The target is a MoaD/ThiS family protein from Bacteroidota, a member of a group of small sulfur carriers with a ubiquitin-like fold.

Its sequence, which may be just one domain of the protein, is: MGRANVIINFVKINHKAQMKINLTFFGKFRSLAENKTIEIQDETSLQSLINELKTIYPEIKNEDFLMMVNETFQNPKTVLNDGDKVSVISVVDGG

We start from this 87-residue minibinder: SEEEEEARATFRKTADELLKELGGDEEANELIEEVEDLLEGKDKKLSPREVERRAVRKLARFAQKVKSPKAQRLFVRLFRLIGKILR

In silico complex, binder last:
Amino acid sequence: MGRANVIINFVKINHKAQMKINLTFFGKFRSLAENKTIEIQDETSLQSLINELKTIYPEIKNEDFLMMVNETFQNPKTVLNDGDKVSVISVVDGG
Amino acid sequence: SEEEEEARATFRKTADELLKELGGDEEANELIEEVEDLLEGKDKKLSPREVERRAVRKLARFAQKVKSPKAQRLFVRLFRLIGKILR
């Protein structure tokens, strides 16, 4: 005599704490990253990424540079998506 | 090298596309000429790294005021090509 087991399918929502960003520097700091994948926290804004990059790459901490997401300029408040291509363009002031 | 020559040819083609997208902007025309002069090594005092820095800086400063997404993508292609030319 078999008993039917009630199987409660508990869908575990995997917490995704990280996303992958493809990073490239152009100009003065090109060698730091050229088509390099980095992992950052999910739902990170472009501005937050800029701040984190200055921690990861101390060489750029006091430098002027521009950021492009997927080859266009974006609002600093733009939230990044997994797989986004981020370009960091050096505009080092000669002075 | 063969890769450098291909990169230079692609740079000219991409720059021509950019200039068309910008409607023949005179500042952009002069900028491209200046960048090409740098990339051709006409200032022999500059190292390849200094040439790259200046070329990218010139293009990037102009690109900041460009609103066309197509033109913006063309600038990224030029940045990439500059690196290839000067490897």
């Amino acid at each position: 005599m078999g008993r039917a087991n009630v199987i409660i399918n508990f869908v575990k929502i995997n917490h995704k704490a990280q996303m992958k960003i493809n990073l490239t520097f152009f100009g003065k700091f090109r060698s730091l990253a050229e088509n390099k994948t980095i992992e950052i926290q999910d739902e990170t804004s472009l501005q937050s990424l800029i701040n984190e990059l200055k921690t990861i790459y101390p060489e750029i901490k006091n430098e002027d540079f521009l950021m492009m997401v997927n080859e266009t300029f974006q609002n600093p408040k733009t939230v990044l998506n997994d797989g986004d291509k981020v370009s960091v363009i050096s505009v080092v002031d000669g002075g | 090298s063969e890769e450098e020559e291909e990169a230079r040819a692609t740079f000219r083609k991409t720059a021509d596309e950019l200039l068309k997208e910008l409607g023949g902007d005179e500042e952009a025309n002069e900028l491209i000429e200046e960048v090409e002069d740098l990339l051709e090594g006409k200032d022999k005092k500059l190292s390849p790294r200094e040439v790259e820095r200046r070329a990218v800086r010139k293009l990037a400063r102009f690109a900041q005021k460009v609103k066309s997404p197509k033109a913006q993508r063309l600038f990224v292609r030029l940045f990439r090509l500059i690196g290839k030319i000067l490897r």

The site lies largely on the target's strands and loops. It offers the hydrophobic side chains of Phe26, Leu66, Met68, Phe73, Ile89 and Val91, along with charged ones such as Lys28, Arg30, Glu34, Glu71 and Asp93. The binder faces it with its third and fourth helices. All structures and binding effects here are computed rather than measured, and they may be mistaken. Each step makes one mutation in the binder and is compared with the template, the best design up to that point.

We begin in the fourth helix with Gln72 to Asn, which is predicted to destabilize the complex severely. The glutamine rests against the target's Thr72 and Phe73 and forms a hydrogen bond with the backbone of Phe73. With asparagine, the binder has no reliable placement. The amide is the same, but one methylene shorter it may fail to reach its partner.

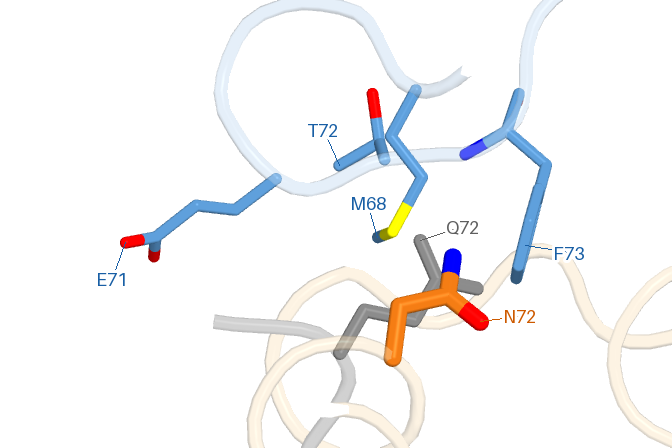
Gln72 to Asn near the target's Met68, Glu71, Thr72 and Phe73, with the old side chain in gray, the new one in orange and target residues in blue. In every panel, a dashed line is a polar contact in that particular model; the text counts only contacts that most of the models share.

Next is Arg87 to Leu, at the binder's C-terminus, and predicted affinity is lower. The arginine forms a salt bridge with the target's Glu34, though it also lies near the positive Arg30. Leucine makes no lasting contact, and a new hydrogen bond from the binder's Arg61 to the target's Val91 backbone apparently does not compensate.

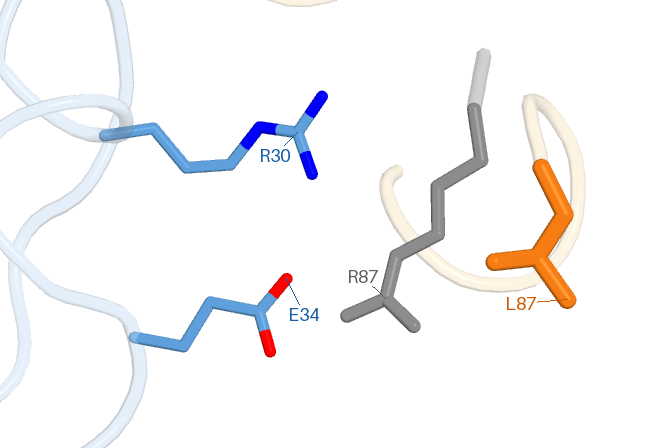
Arg87 to Leu, with the target's Arg30 and Glu34.

In the third helix, Glu52 to Tyr gives a much lower predicted affinity. The glutamate lies against the target's Arg30 and forms a salt bridge with it. Tyrosine trades that negative charge for a bulky ring, and the modelled binding position becomes uncertain, suggesting that the charge pair helps locate the helix.

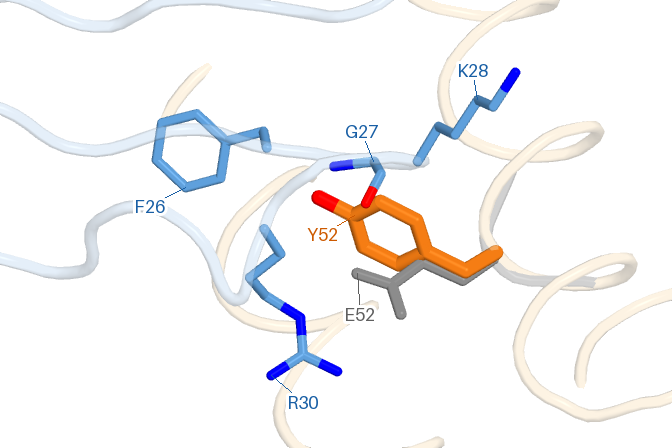
Glu52 to Tyr, with the variant overlaid on the template's pose, beside the target's Phe26, Gly27, Lys28 and Arg30.

Arg49 to Lys is predicted to destabilize the complex. The arginine only grazes the target's Lys28 and Ser31, and lysine holds no contact. Elsewhere, the binder's Arg57 gains a salt bridge with Asp93, while its Arg73 leaves Glu71 and its Arg87 loses the bridge to Glu34. The local contacts explain little, so the cost may be indirect.

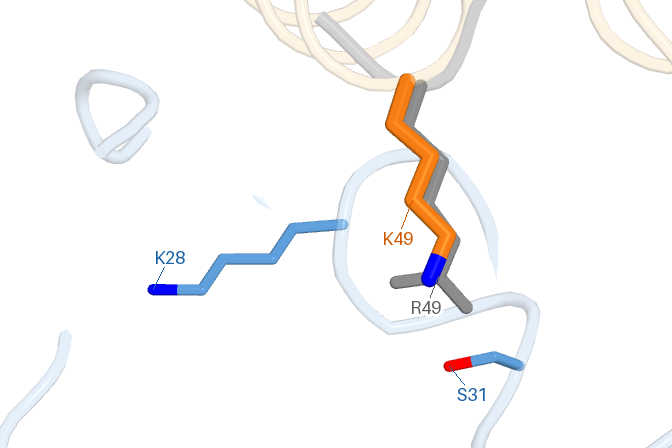
Arg49 to Lys, with the target's Lys28 and Ser31.

With Val76 to Phe, in the fourth helix, predicted affinity is much higher. Valine touches the target's Phe26, Met68 and Glu71, and phenylalanine keeps these contacts while extending to Lys85. The larger ring probably covers this partly hydrophobic patch more completely. The binder's Arg80 also no longer sits near the positive Lys85, and its Arg57 comes against Asp93. The Phe76 design becomes our template.

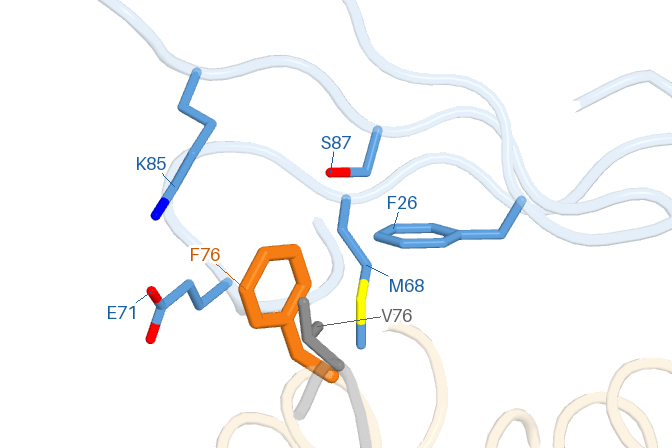
Val76 to Phe among the target's Phe26, Met68, Glu71, Lys85 and Ser87.

Pro69 to Lys leaves predicted affinity essentially unchanged. Proline brushes the target's Thr72, whereas lysine lies against it and hydrogen-bonds to the Phe73 backbone. Added contacts need not bring a gain, perhaps because immobilizing a flexible lysine has its own cost. We keep the proline.

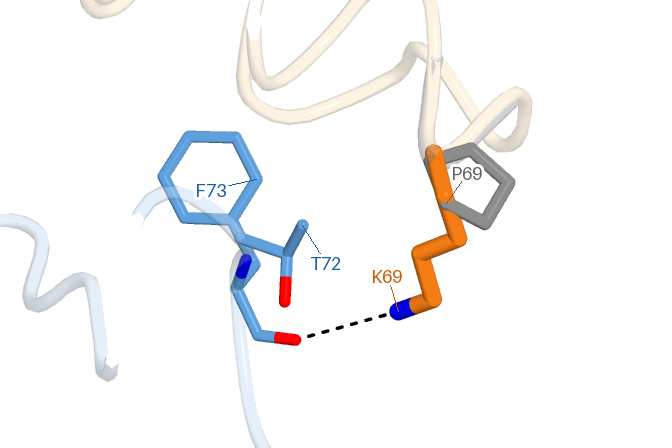
Pro69 to Lys, with the target's Thr72 and Phe73.

Back in the third helix, Arg61 to Asn is predicted to be about neutral. Both side chains make only glancing contact with the target's Val91. The binder's Arg87 also moves away from Glu34 and Arg30, losing an attraction and a repulsion together, so that salt bridge does not seem indispensable. The template stays as it is.

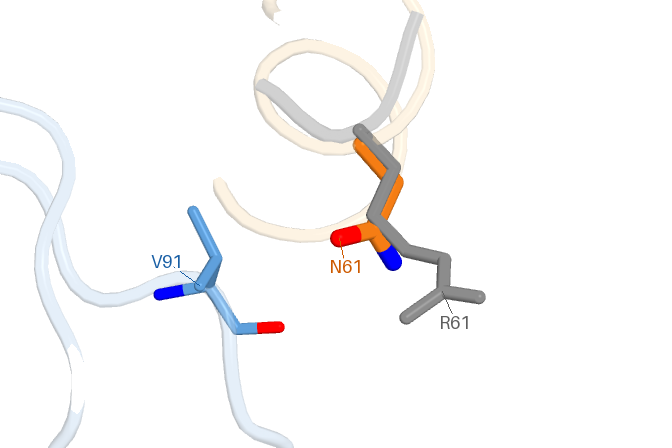
Arg61 to Asn, with the target's Val91.

Gln72 to Arg is predicted to destabilize the complex sharply. In place of glutamine's fit against the target's Thr72 and Phe73, we get a binder that cannot be positioned with confidence. Arginine can donate hydrogen bonds too, but it is longer and charged. Together with the asparagine result, this suggests that the spot needs glutamine's particular reach and shape.

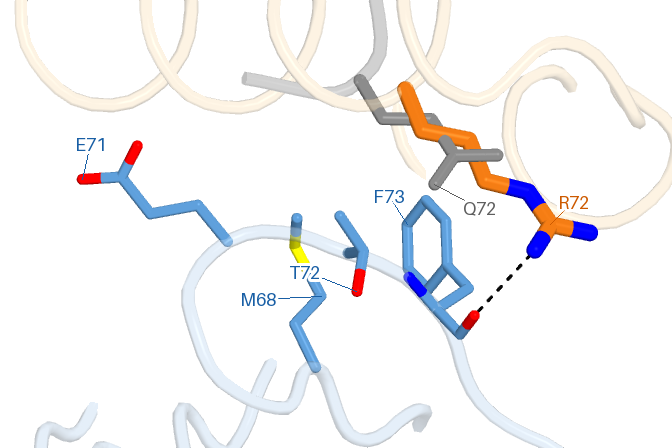
Gln72 to Arg, with the target's Met68, Glu71, Thr72 and Phe73.

For Phe76 to Glu, predicted affinity is lower. Glutamate still touches the target's Phe26, Met68 and Glu71, and it adds a hydrogen bond to Ser87. However, it loses the Lys85 contact and sets a negative charge beside Glu71, while the binder's Arg80 is again close to Lys85. The new bond probably cannot repay the repulsion and the missing ring.

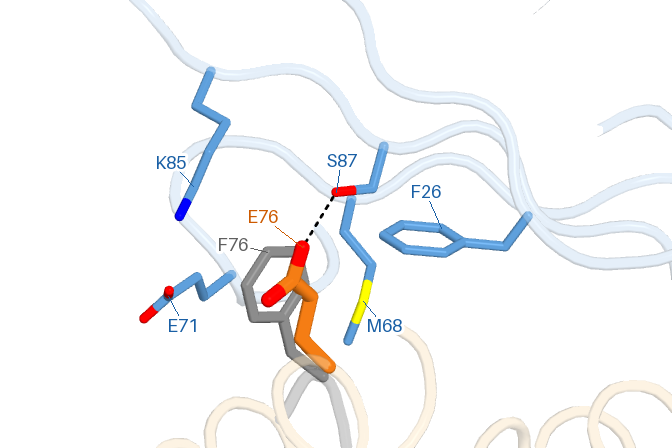
Phe76 to Glu, with the target's Phe26, Met68, Glu71, Lys85 and Ser87.

Now take Glu52 to Leu, which is predicted to destabilize the complex greatly. The salt bridge with the target's Arg30 is gone, and the binder adopts a different pose, in which leucine merely skims the target's Asp64, Val91 and Val92. Leucine is close to glutamate in size, so the missing charge is a likelier common cause than bulk for this result and the tyrosine one.

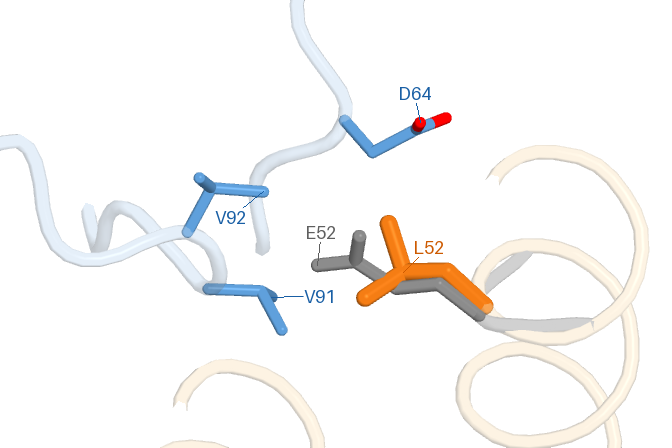
Glu52 to Leu, with the template overlaid on the variant's pose, near the target's Asp64, Val91 and Val92.

Nearby, Glu50 to Ile makes little difference to predicted affinity. The glutamate sits near the target's Asp93, another negative charge, and isoleucine has no consistent partner. That repulsion may be weak to begin with, screened by water. We retain Glu50.

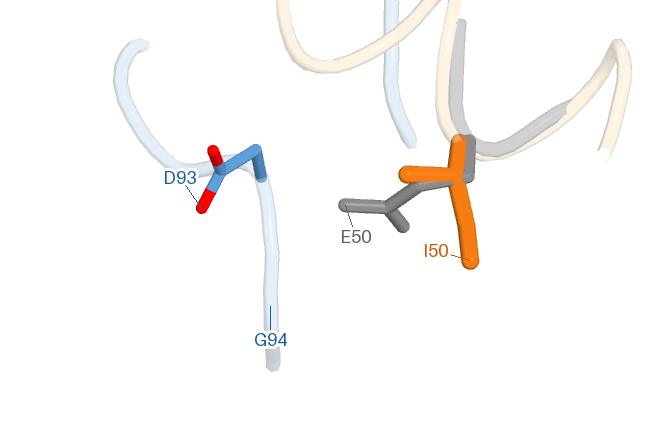
Glu50 to Ile, with the target's Asp93 and Gly94.

Arg53 to Trp is predicted to leave the complex about as stable as before. Arginine lies along the target's Lys28, and tryptophan does so too while also reaching Gly94. There is room for a large ring, but seemingly no pocket to reward it.

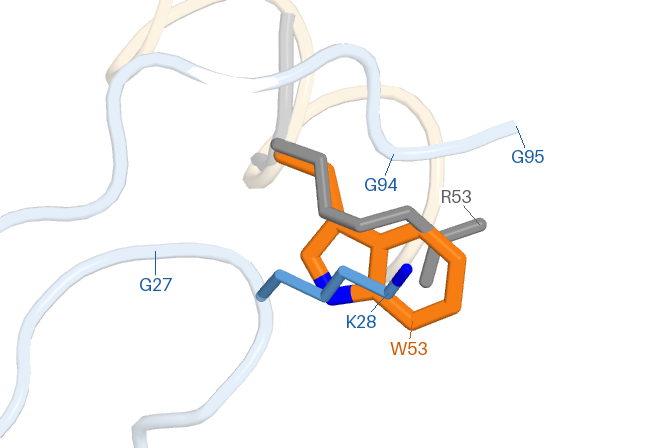
Arg53 to Trp, with the target's Gly27, Lys28, Gly94 and Gly95.

At the same position, Arg53 to Lys keeps predicted affinity roughly level. Lysine preserves the contact with the target's Lys28. Since arginine, tryptophan and lysine fare alike, the contact probably needs only some nonpolar surface, which each provides. Arg53 remains in the template.

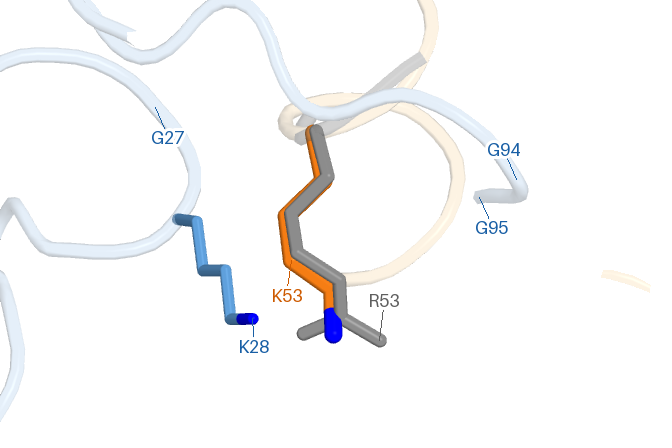
Arg53 to Lys, with the target's Gly27, Lys28, Gly94 and Gly95.

In the fourth helix, Arg73 to Tyr sends predicted affinity much lower. Arginine lies against the target's Glu71, and with tyrosine no dependable binding arrangement emerges. A positive, flexible side chain may suit this acidic neighbor better than a rigid ring, although that contact alone hardly explains so large an effect.

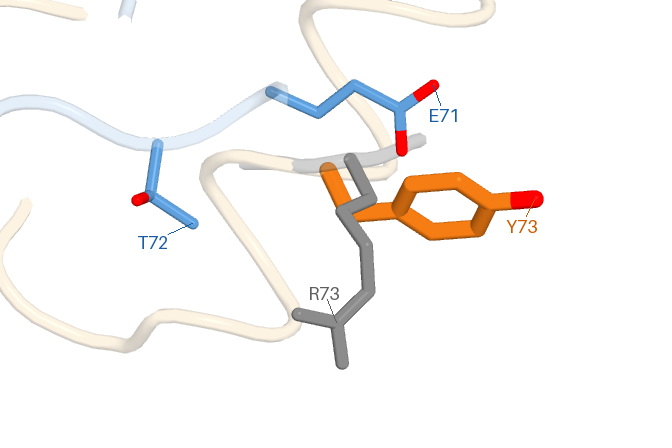
Arg73 to Tyr, with the target's Glu71 and Thr72.

Phe76 to Lys is predicted to destabilize the complex heavily. The ring's contacts with the target's Phe26, Met68, Glu71 and Lys85 give way to an uncertain pose. Lysine could in principle pair with Glu71, but it would also bring charge onto hydrophobic surface and near Lys85. Neither sign of charge appears to substitute for the ring.

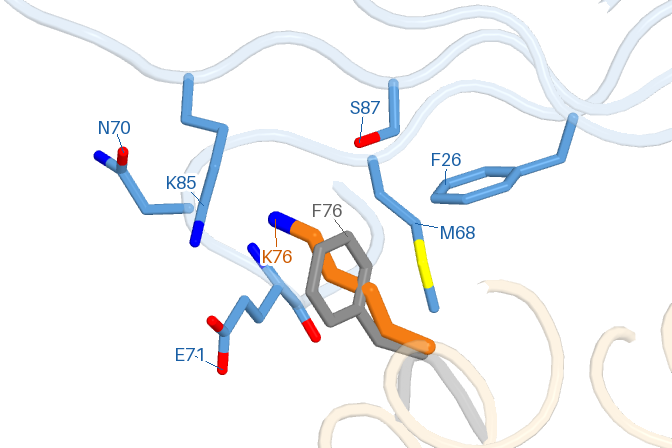
Phe76 to Lys, with the variant overlaid on the template's pose, among the target's Phe26, Met68, Asn70, Glu71, Lys85 and Ser87.

With Arg54 to His, predicted affinity hardly moves. Neither side chain engages the target in a sustained way, as fits a position outside the working interface. The template is unchanged.

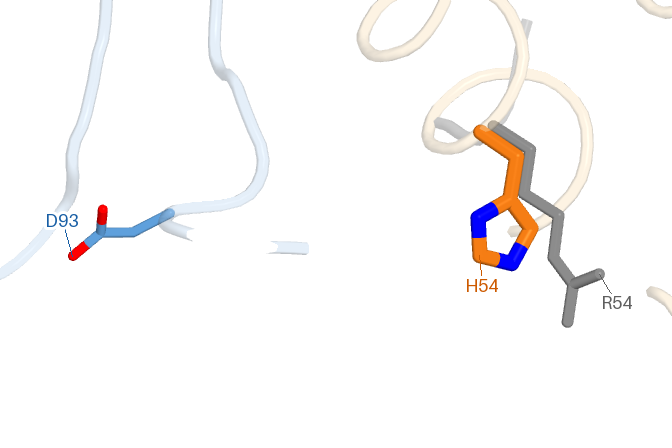
Arg54 to His, with the target's Asp93.

Phe76 to Asp gives a far lower predicted affinity. Like glutamate, aspartate hydrogen-bonds to the target's Ser87, puts negative charge next to Glu71 and gives up Lys85. It still touches Met68, but this shorter side chain also loses Phe26. That may be why it costs more than glutamate, and it points to the value of covering Phe26.

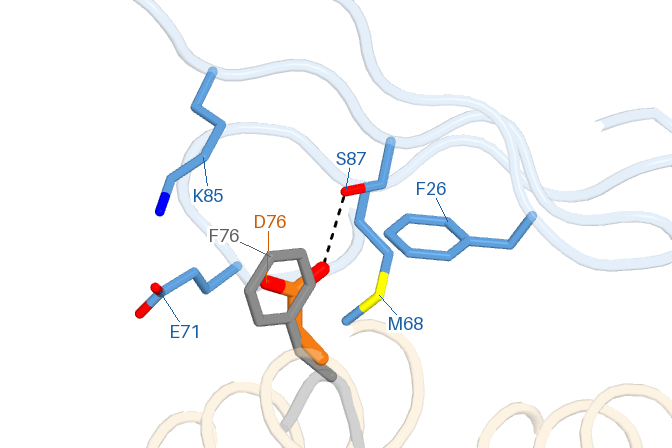
Phe76 to Asp, with the target's Phe26, Met68, Glu71, Lys85 and Ser87.

In the third helix, Arg57 to Ala is predicted to stabilize the complex. Arginine contacts the target's Val91 and Asp93, while alanine sits against Val91 and Val92. A methyl group plausibly suits these valines better than a long charged chain, and alanine also favors a helix. We carry Ala57 into the template alongside Phe76.

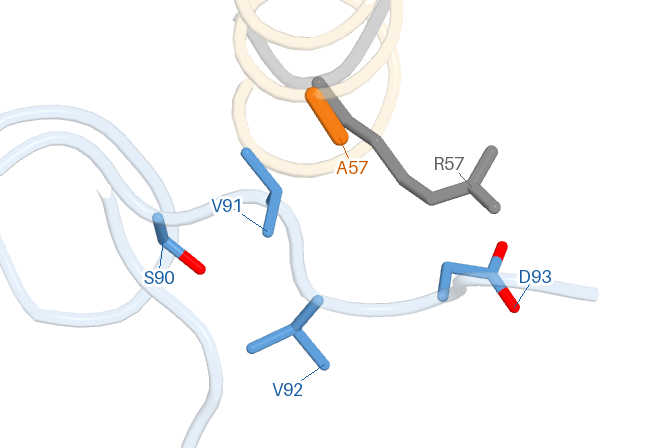
Arg57 to Ala, with the target's Ser90, Val91, Val92 and Asp93.

Phe79 to Tyr, in the fourth helix, is predicted to destabilize the complex substantially. Phenylalanine nestles against the target's Phe26, Met68 and Ile89, and tyrosine loses Met68. Other contacts rearrange too: the binder's Ala60 and Phe75 pick up Val91 and Met68 respectively, but its Ala57 and Arg61 let go of Val91, and its Ala63 leaves Phe73. The added hydroxyl probably fits poorly in this hydrophobic spot and shifts the surrounding interface.

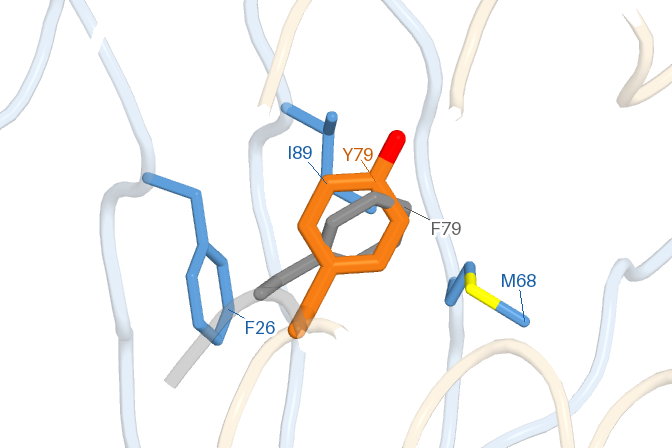
Phe79 to Tyr, with the target's Phe26, Met68 and Ile89.

The best design overall therefore carries Val76 to Phe and Arg57 to Ala. Its predicted affinity is much higher than that of the starting design, and its interface is modelled with confidence.

Its sequence is: SEEEEEARATFRKTADELLKELGGDEEANELIEEVEDLLEGKDKKLSPREVERRAVAKLARFAQKVKSPKAQRLFFRLFRLIGKILR

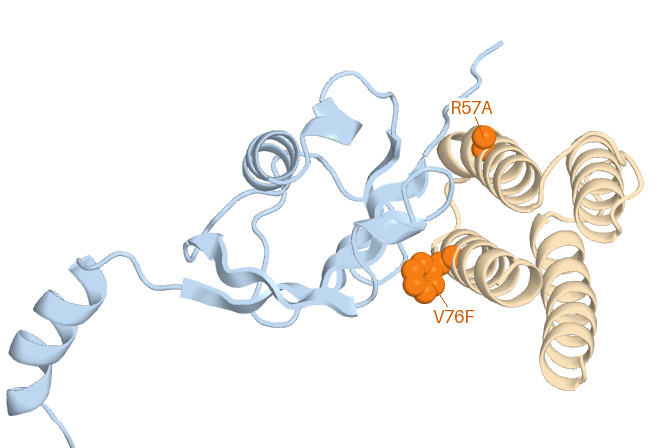
The whole final complex, with the target in pale blue, the binder in pale orange and the side chains that differ from the start as orange spheres.

So what does this target want from a binder? The predictions favor a hydrophobic center, with phenylalanines at binder positions 76 and 79 covering the target's Phe26, Met68 and Ile89. Around it, they favor glutamine at 72 to reach the target's Phe73 backbone, glutamate at 52 to pair with Arg30, arginine at 73 beside Glu71, and a small alanine at 57 against Val91 and Val92. Arginines at 49 and 87 are also preferred to the replacements tried, though less strongly. Binder positions 50, 53, 54, 61 and 69 tolerate the changes tested without gaining from them. The things to avoid, by these predictions, are a charge at 76, a hydroxyl on the ring at 79, a shorter or longer side chain at 72, a tyrosine at 73, and the loss of the negative charge at 52.